Thioredoxin, here a bacterial form, posed a problem of mixed chemistry. The site around its redox-active cysteines combined an exposed tryptophan, prolines and other nonpolar side chains with open stretches of backbone and a few charged groups. An antibody Fv had to cover the oily patches without stranding the polar groups among them. Nothing was measured in a laboratory: a model computed both the structures and the effect of each mutation.

Target sequence: MAQDITDASFQAEVIESSEPVLVDFWAPWCGPCRAVSPVLEEIASEHQLRVVKVNVDENQQTAAQYGVLSLPTMILFKDGVEAAKVIGAYPKKKLVAQLALGG

Starting Fv: VH: QVQLVQSGAEVKKPGSSVKVSCKASGYGKYIYAINWVRQAPGQGLEWIGQIITNSGTTNYNAKFQGRVTITVDKSTTTAYMELSSLRSEDTAVYFCAGDVFGGDQVALAYWGQGTTVTVSS VL: DIQMTQSPSSLSASVGDRVTITCKASQDIDELLAWYQQKPGKAPKFLIYYASILNWGVPDRFSGSGSGTDFTLTISSLQPEDFATYFCQQSREYPLTFGQGTKLEIK

Predicted starting complex, target first:
Amino acid sequence: MAQDITDASFQAEVIESSEPVLVDFWAPWCGPCRAVSPVLEEIASEHQLRVVKVNVDENQQTAAQYGVLSLPTMILFKDGVEAAKVIGAYPKKKLVAQLALGG
Amino acid sequence: QVQLVQSGAEVKKPGSSVKVSCKASGYGKYIYAINWVRQAPGQGLEWIGQIITNSGTTNYNAKFQGRVTITVDKSTTTAYMELSSLRSEDTAVYFCAGDVFGGDQVALAYWGQGTTVTVSS
Amino acid sequence: DIQMTQSPSSLSASVGDRVTITCKASQDIDELLAWYQQKPGKAPKFLIYYASILNWGVPDRFSGSGSGTDFTLTISSLQPEDFATYFCQQSREYPLTFGQGTKLEIK
Repeated sequence: MAQDITDASFQAEVIESSEPVLVDFWAPWCGPCRAVSPVLEEIASEHQLRVVKVNVDENQQTAAQYGVLSLPTMILFKDGVEAAKVIGAYPKKKLVAQLALGG
Repeated sequence: QVQLVQSGAEVKKPGSSVKVSCKASGYGKYIYAINWVRQAPGQGLEWIGQIITNSGTTNYNAKFQGRVTITVDKSTTTAYMELSSLRSEDTAVYFCAGDVFGGDQVALAYWGQGTTVTVSS
Repeated sequence: DIQMTQSPSSLSASVGDRVTITCKASQDIDELLAWYQQKPGKAPKFLIYYASILNWGVPDRFSGSGSGTDFTLTISSLQPEDFATYFCQQSREYPLTFGQGTKLEIK
């Protein structure tokens, strides 16, 4: 299960991480967000990525900082910098390609 | 929760116009696009067009191009669809529907309750 | 425009039956297909996107499959609440188009 990240913990857990971190911006009322979550867990396992979740209802500062305007939005961070951004729920192969994770 | 609430039923004469509203409540700021779909009595679903809420970009079904205008008021989170030069075959239930994805799949995750528009002389 | 043709247009089935509804596109739409359930007097309910991905909260007896031009919606064990009309919808290109619907009646 992906770790829940907050406005308070985002800097330490994502920006200061020495490992790549895939951030899933979601909300409980968002059906497609919930449907894509297990796909992200599979990708994380297969590509040895850390996946974390930011609930935008509870963490509006982080959502605003990264311009999250629709859900789900996934952002891959490498060395604290946005390496890829995907807006929308996609099948696994498309997510892997759009996140530039290779195969 | 996201709720889409539409304006009430309308009875119109041929040649007139109708403007249907669709108010998003709750977390409606995360709706990527508002789509309009109609359903004539006993018939299937027909896509009219959409508006991308943040940019205001519209895409219309060519069948309605020139007769339809879709707009959004971001301050009230309300979308509008105006259909002009009404004919009897425009009699239908008009739905607004929210697409939250922003990707290449348009999937209408949230739907308004529908607005019945009746065009008769 | 891409035409979406559903079959059958209607069917009757018993509780517990396996039901399959098909949707055929007039040209290749990859996997850009959604399925909706609509009960009389109600707005459609979003079920499946990308041909096979279930929306959250949709019972797992529903499944979708297909790519290209041929798609199916399957209900593995029909329940009384599944009485509805089912529509497919492509989003490969504008205008978005729906199948004509399949009315599922439960005996």

Numbering runs sequentially along each chain. Antibody residues are marked heavy or light, and all others belong to the target. At the start, heavy CDR-H1 lay against target W29 and L69, CDR-H3 ran past P32 and L71 toward Y90, and the light chain met G31, R34 and the stretch from A89 to K94.

## Variant 1: heavy position 101

The model suggested that F to T at heavy position 101, in CDR-H3, left affinity for the target higher than before. The phenylalanine had rested on target P32, G88 and A89, whereas threonine kept only P32, and heavy Y30 also lost its contact with L69. These losses did not explain the gain, although a small side chain may have let the loop settle more easily. This variant became the current lead.

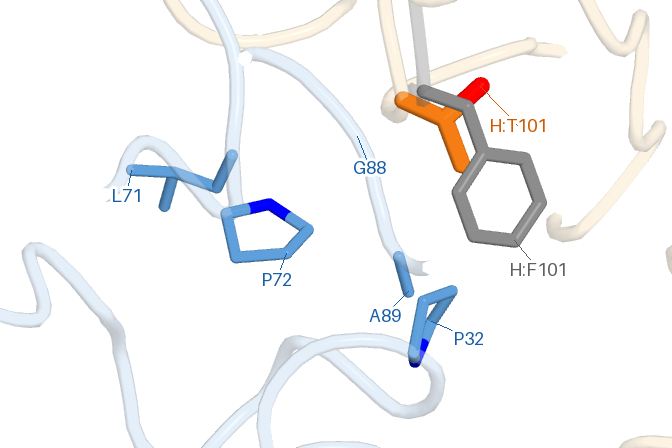
F to T at heavy position 101 beside target P32, G88 and A89, with the old side chain in gray, the new one in orange and target residues in blue. Only one of the repeated predictions is pictured each time, with dashes for its possible hydrogen bonds; the text goes by what most predictions agree on, which may be fewer bonds.

## Variant 2: heavy position 104

For D to T at heavy position 104, also in CDR-H3, the predicted consequence for complex formation was a loss. The aspartate had lain against target Y90 and formed a salt bridge with K94. Threonine made a backbone hydrogen bond to Y90 but had no charge to offer the lysine, which probably accounted for the decline. The lead kept its aspartate.

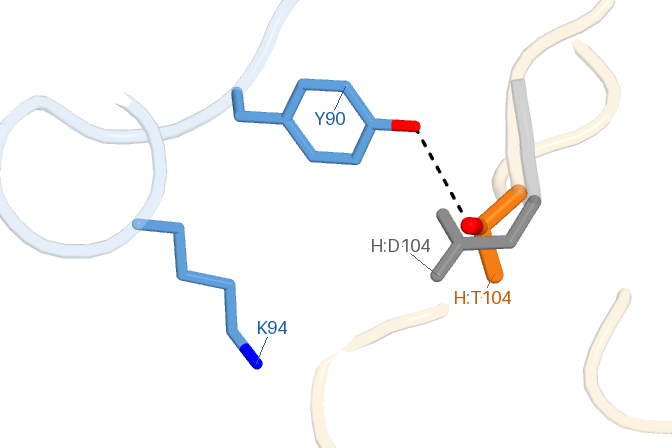
D to T at heavy position 104, with target Y90 and K94.

## Variant 3: heavy position 29

Under K to E at heavy position 29, in CDR-H1, the modelled interface became neither stronger nor weaker. Lysine had only grazed target Q60 and L69, and glutamate only grazed L69, so charge seemed to matter little at this edge. Nearby heavy Y27 lost its packing against W29 and D57 without evident cost. The mutation was not kept.

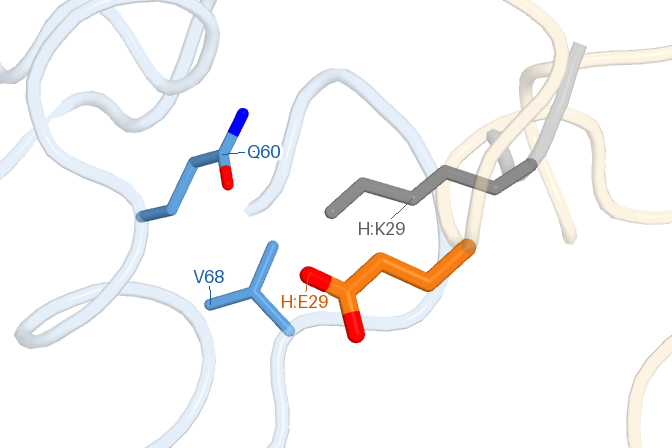
K to E at heavy position 29, near target Q60 and V68.

## Variant 4: light position 49

The model put affinity far lower after Y to K at light position 49, a framework site next to CDR-L2. The tyrosine had covered target P32 and A89, and with lysine the complex could not be placed reliably. Neither target side chain can compensate a charge, so exchanging a flat ring for a flexible cation was probably costly. The lead was unchanged.

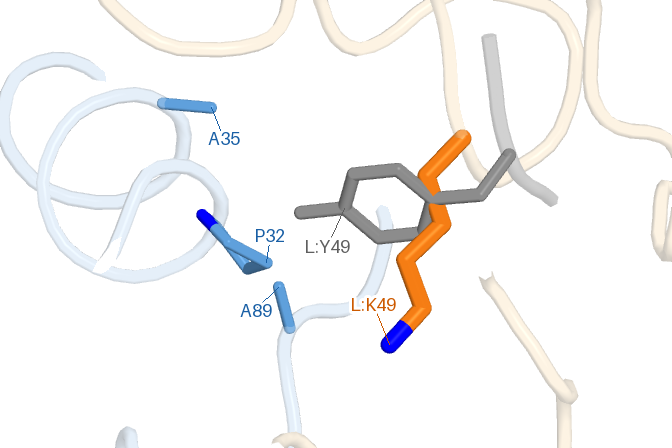
Y to K at light position 49, with target P32, A35 and A89.

## Variant 5: light position 55

N to Y at light position 55, in CDR-L2, brought a computed loss in complex formation. Asparagine had hardly reached target G31 and P32, while tyrosine packed against both. However, light Y49 came off P32, light Y50 lost its hydrogen bond to K94, and heavy Y30 left V68. The added ring apparently displaced more useful contacts than it supplied, and it was discarded.

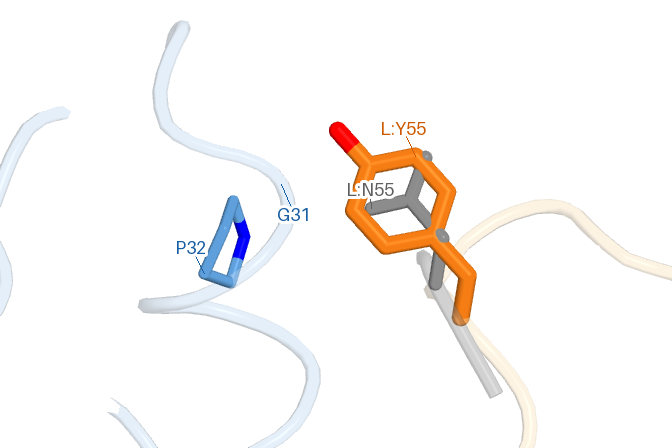
N to Y at light position 55, beside target G31 and P32.

## Variant 6: heavy position 110

With Y to V at heavy position 110, at the end of CDR-H3, the interface was expected to stay about as strong. Tyrosine had leaned on target W29 and hydrogen-bonded to its backbone, whereas valine made no lasting contact. Heavy V100 gained packing against W29, which may have compensated. The tyrosine stayed in the lead.

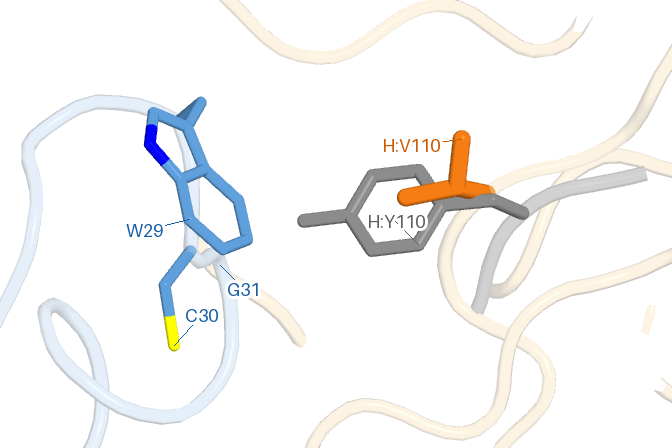
Y to V at heavy position 110, with target W29, C30 and G31.

## Variant 7: heavy position 104

The model indicated that D to F at heavy position 104 left affinity much lower than before. Where aspartate had met target Y90 and paired with K94, phenylalanine gave no trustworthy arrangement of the complex. Like threonine, it removed the negative charge, and its bulk may have added crowding that would explain the larger penalty. It was not carried forward.

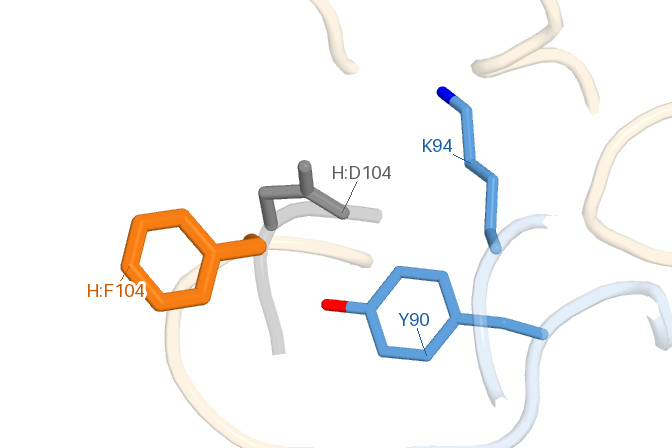
D to F at heavy position 104, with target Y90 and K94.

## Variant 8: heavy position 100

The predicted result of V to K at heavy position 100, in CDR-H3, was a large loss in complex formation. The valine's backbone had hydrogen-bonded to the backbone of target L71, and the lysine variant had no dependable binding geometry. Such a bond holds the chains close together, which likely left little room for a long, charged side chain in these nonpolar surroundings. Valine was retained.

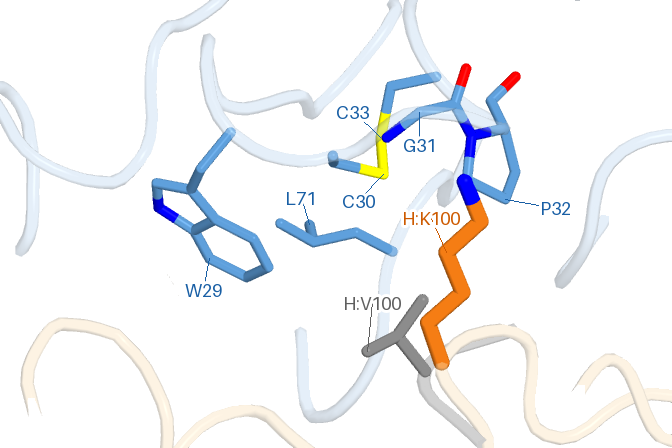
V to K at heavy position 100, laid onto the earlier design's pose, with target W29, P32 and L71.

## Variant 9: light position 93

Under E to D at light position 93, in CDR-L3, the computed strength of the interface was essentially unchanged. Neither acid made persistent contact with the target. Shortening a side chain away from the interface while preserving its charge would be expected to do little, and the lead stayed as it was.

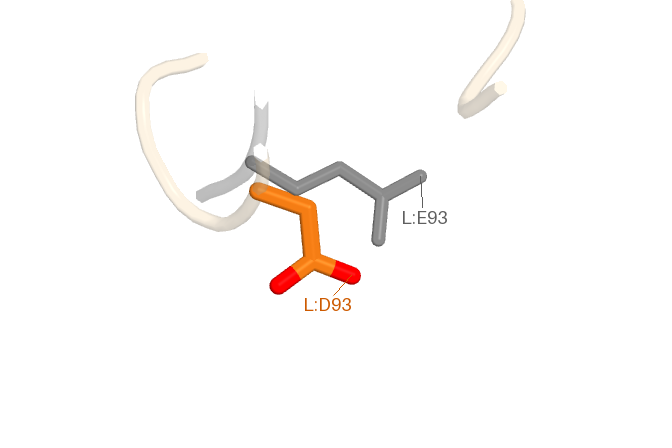
E to D at light position 93, with no target residue close enough to be drawn.

## Variant 10: light position 50

According to the model, Y to L at light position 50, in CDR-L2, lowered affinity sharply. Tyrosine had packed against target Y90, P91 and K94 and also hydrogen-bonded to K94. Leucine still touched Y90 and P91 but lost the lysine entirely. Nonpolar packing alone therefore seemed insufficient where tyrosine had supplied both reach and a polar tip. The mutation was dropped.

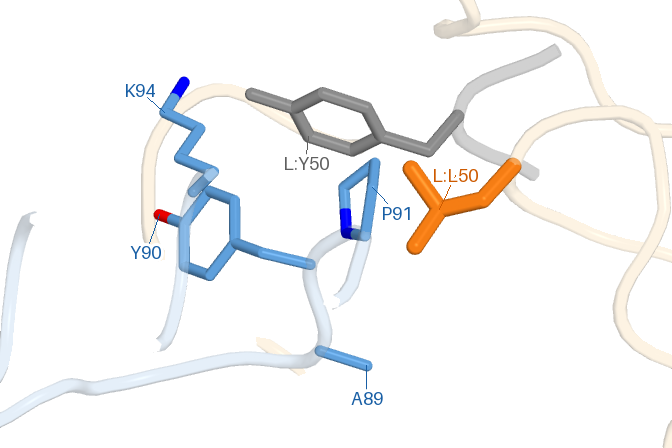
Y to L at light position 50, with target Y90, P91 and K94.

## Variant 11: heavy position 30

Y to Q at heavy position 30, in CDR-H1, carried a large predicted loss in complex formation. The tyrosine had lain among target W29, V56, V68 and L71, and with glutamine the model could not settle on a convincing complex. A shorter, neutral amide presumably gave up much of that packing without offering a strong interaction in exchange. The lead was unchanged.

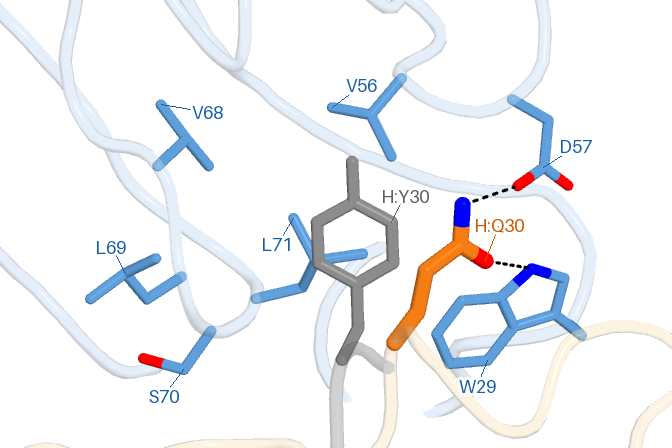
Y to Q at heavy position 30, among target W29, V56, V68 and L71.

## Variant 12: heavy position 30

Under Y to R at heavy position 30, the modelled interface became stronger. Arginine gave up the tyrosine's contacts with target V68 and L71, but kept W29 and V56 and formed a salt bridge with D57. Elsewhere, heavy V100 gained packing on W29, and heavy G102 gained a backbone hydrogen bond to S70. Unlike glutamine, arginine could both lie along the nonpolar surface and deliver a charge to the acid beside it, a plausible reason for their different outcomes. This variant, carrying heavy T101 and R30, became the current lead.

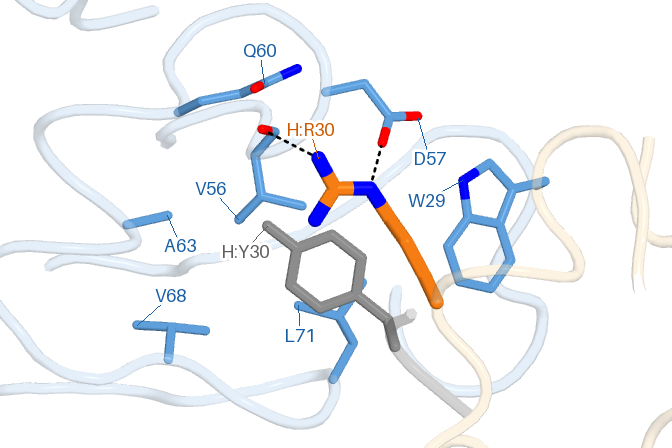
Y to R at heavy position 30, with target W29, V56 and D57.

## Variant 13: heavy position 54

The model suggested that N to Y at heavy position 54, in CDR-H2, left affinity far below that of the current lead. Asparagine had just brushed target L69, and tyrosine packed against it. Meanwhile, the backbone hydrogen bond to S70 passed from heavy G102 to heavy T101, and heavy D104 lost its backbone hydrogen bond to Y90. The larger residue seemed to have shifted how CDR-H3 sat on the target, and it was not adopted.

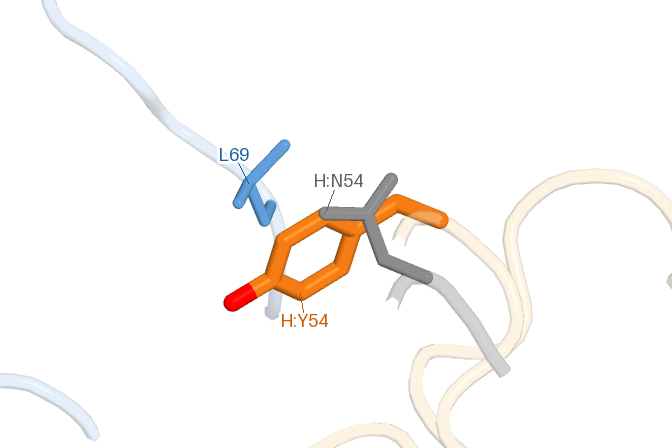
N to Y at heavy position 54, beside target L69.

## Variant 14: heavy position 102

For G to D at heavy position 102, in CDR-H3, the computed consequence was a large loss in complex formation. Glycine had made a backbone hydrogen bond to target S70, while the aspartate variant yielded no credible docking arrangement. Glycine permits close approaches and backbone angles that other residues resist, and the loop may have depended on either. The lead kept it.

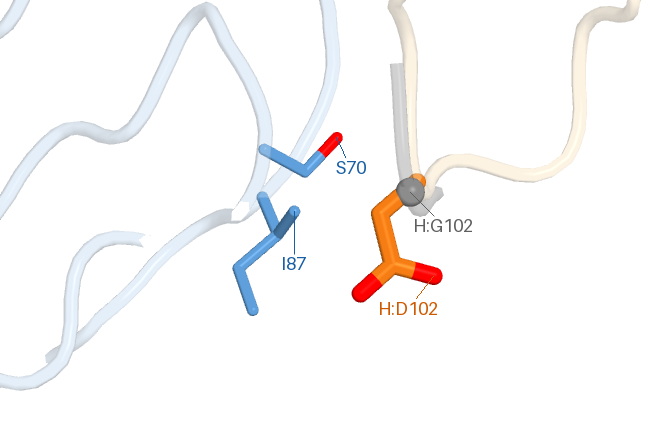
G to D at heavy position 102, with target S70 and I87.

## Variant 15: light position 49

With Y to F at light position 49, the interface was predicted to grow stronger. Phenylalanine covered target P32 and A89 just as tyrosine had, so the contacts alone did not explain the gain. The hydroxyl had made no hydrogen bond to the target, and removing it may have eased the burial of the ring. That reading also fitted the poor result with lysine. This variant became the current lead.

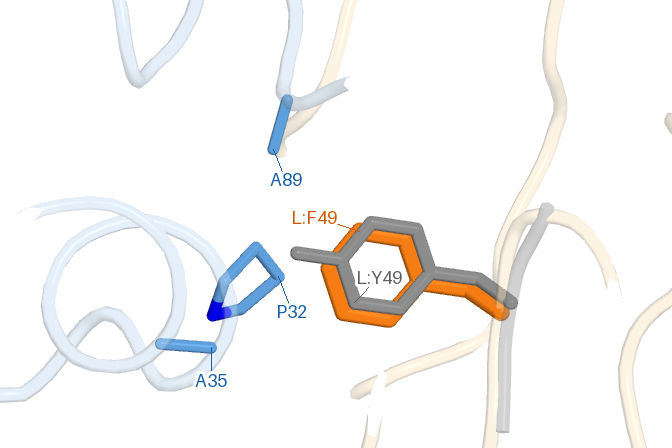
Y to F at light position 49, with target P32, A35 and A89.

## Variant 16: heavy position 102

Tried again with light F49 present, G to D at heavy position 102 lowered the predicted affinity, though less severely than before. This time the aspartate could be placed, against target I87, but the glycine's hydrogen bond to S70 was gone and heavy N54 lost its packing on L69. An isoleucine offers a carboxylate no polar partner, so the exchange was probably a poor one. Glycine was kept.

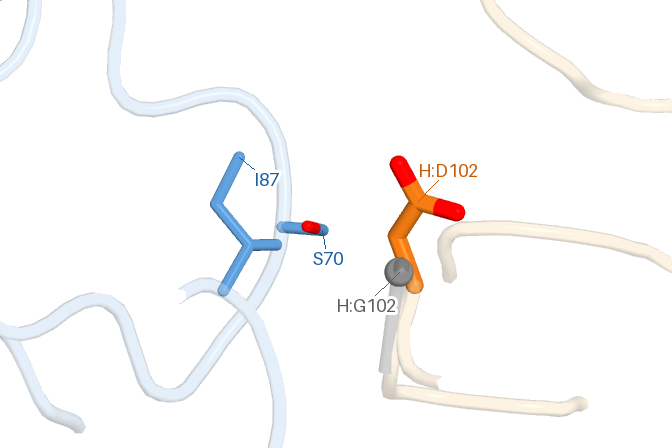
G to D at heavy position 102 in the Fv carrying light F49, with target S70 and I87.

## The resulting design

The best design was variant 15, which combined F to T at heavy position 101, Y to R at heavy position 30 and Y to F at light position 49. It was predicted to bind far better than the starting Fv, with a confidently modelled interface.

Final Fv: VH: QVQLVQSGAEVKKPGSSVKVSCKASGYGKRIYAINWVRQAPGQGLEWIGQIITNSGTTNYNAKFQGRVTITVDKSTTTAYMELSSLRSEDTAVYFCAGDVTGGDQVALAYWGQGTTVTVSS VL: DIQMTQSPSSLSASVGDRVTITCKASQDIDELLAWYQQKPGKAPKFLIFYASILNWGVPDRFSGSGSGTDFTLTISSLQPEDFATYFCQQSREYPLTFGQGTKLEIK

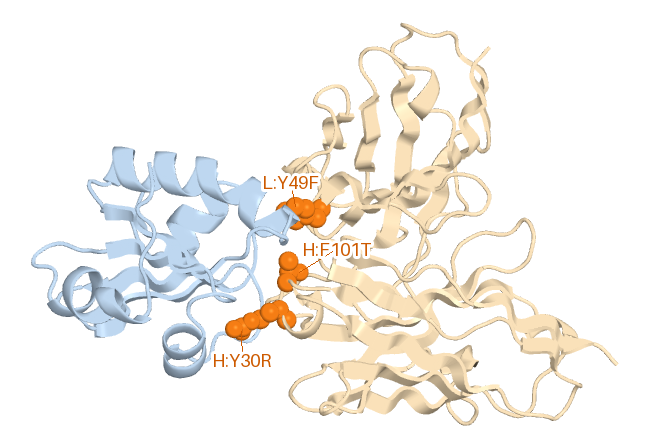
The whole final complex, with the target in pale blue, the Fv in pale orange and the side chains that differ from the start as orange spheres.

## What the target asked of a binder

The predictions favored a long, positive side chain at heavy position 30, lying on target W29 and V56 while pairing with D57. In CDR-H3 they favored compact residues: heavy V100 and G102 bonding through their backbones to L71 and S70, and heavy T101 resting on P32. Over P32 and A89, light position 49 did best with a purely nonpolar ring.

Near target Y90 and K94, the model preferred tyrosine at light position 50, for both packing and hydrogen bonding, and aspartate at heavy position 104, although the final structure showed that acid bonded to Y90 without its earlier salt bridge. Heavy positions 29 and 110 and light position 93 tolerated the mutations tried.

The predictions argued against lysine at heavy 100 or light 49, aspartate at heavy 102, glutamine at heavy 30, leucine at light 50 and removal of the acid at heavy 104. They also disfavored tyrosine at heavy 54 or light 55, where new packing came at the expense of hydrogen bonds elsewhere in the interface.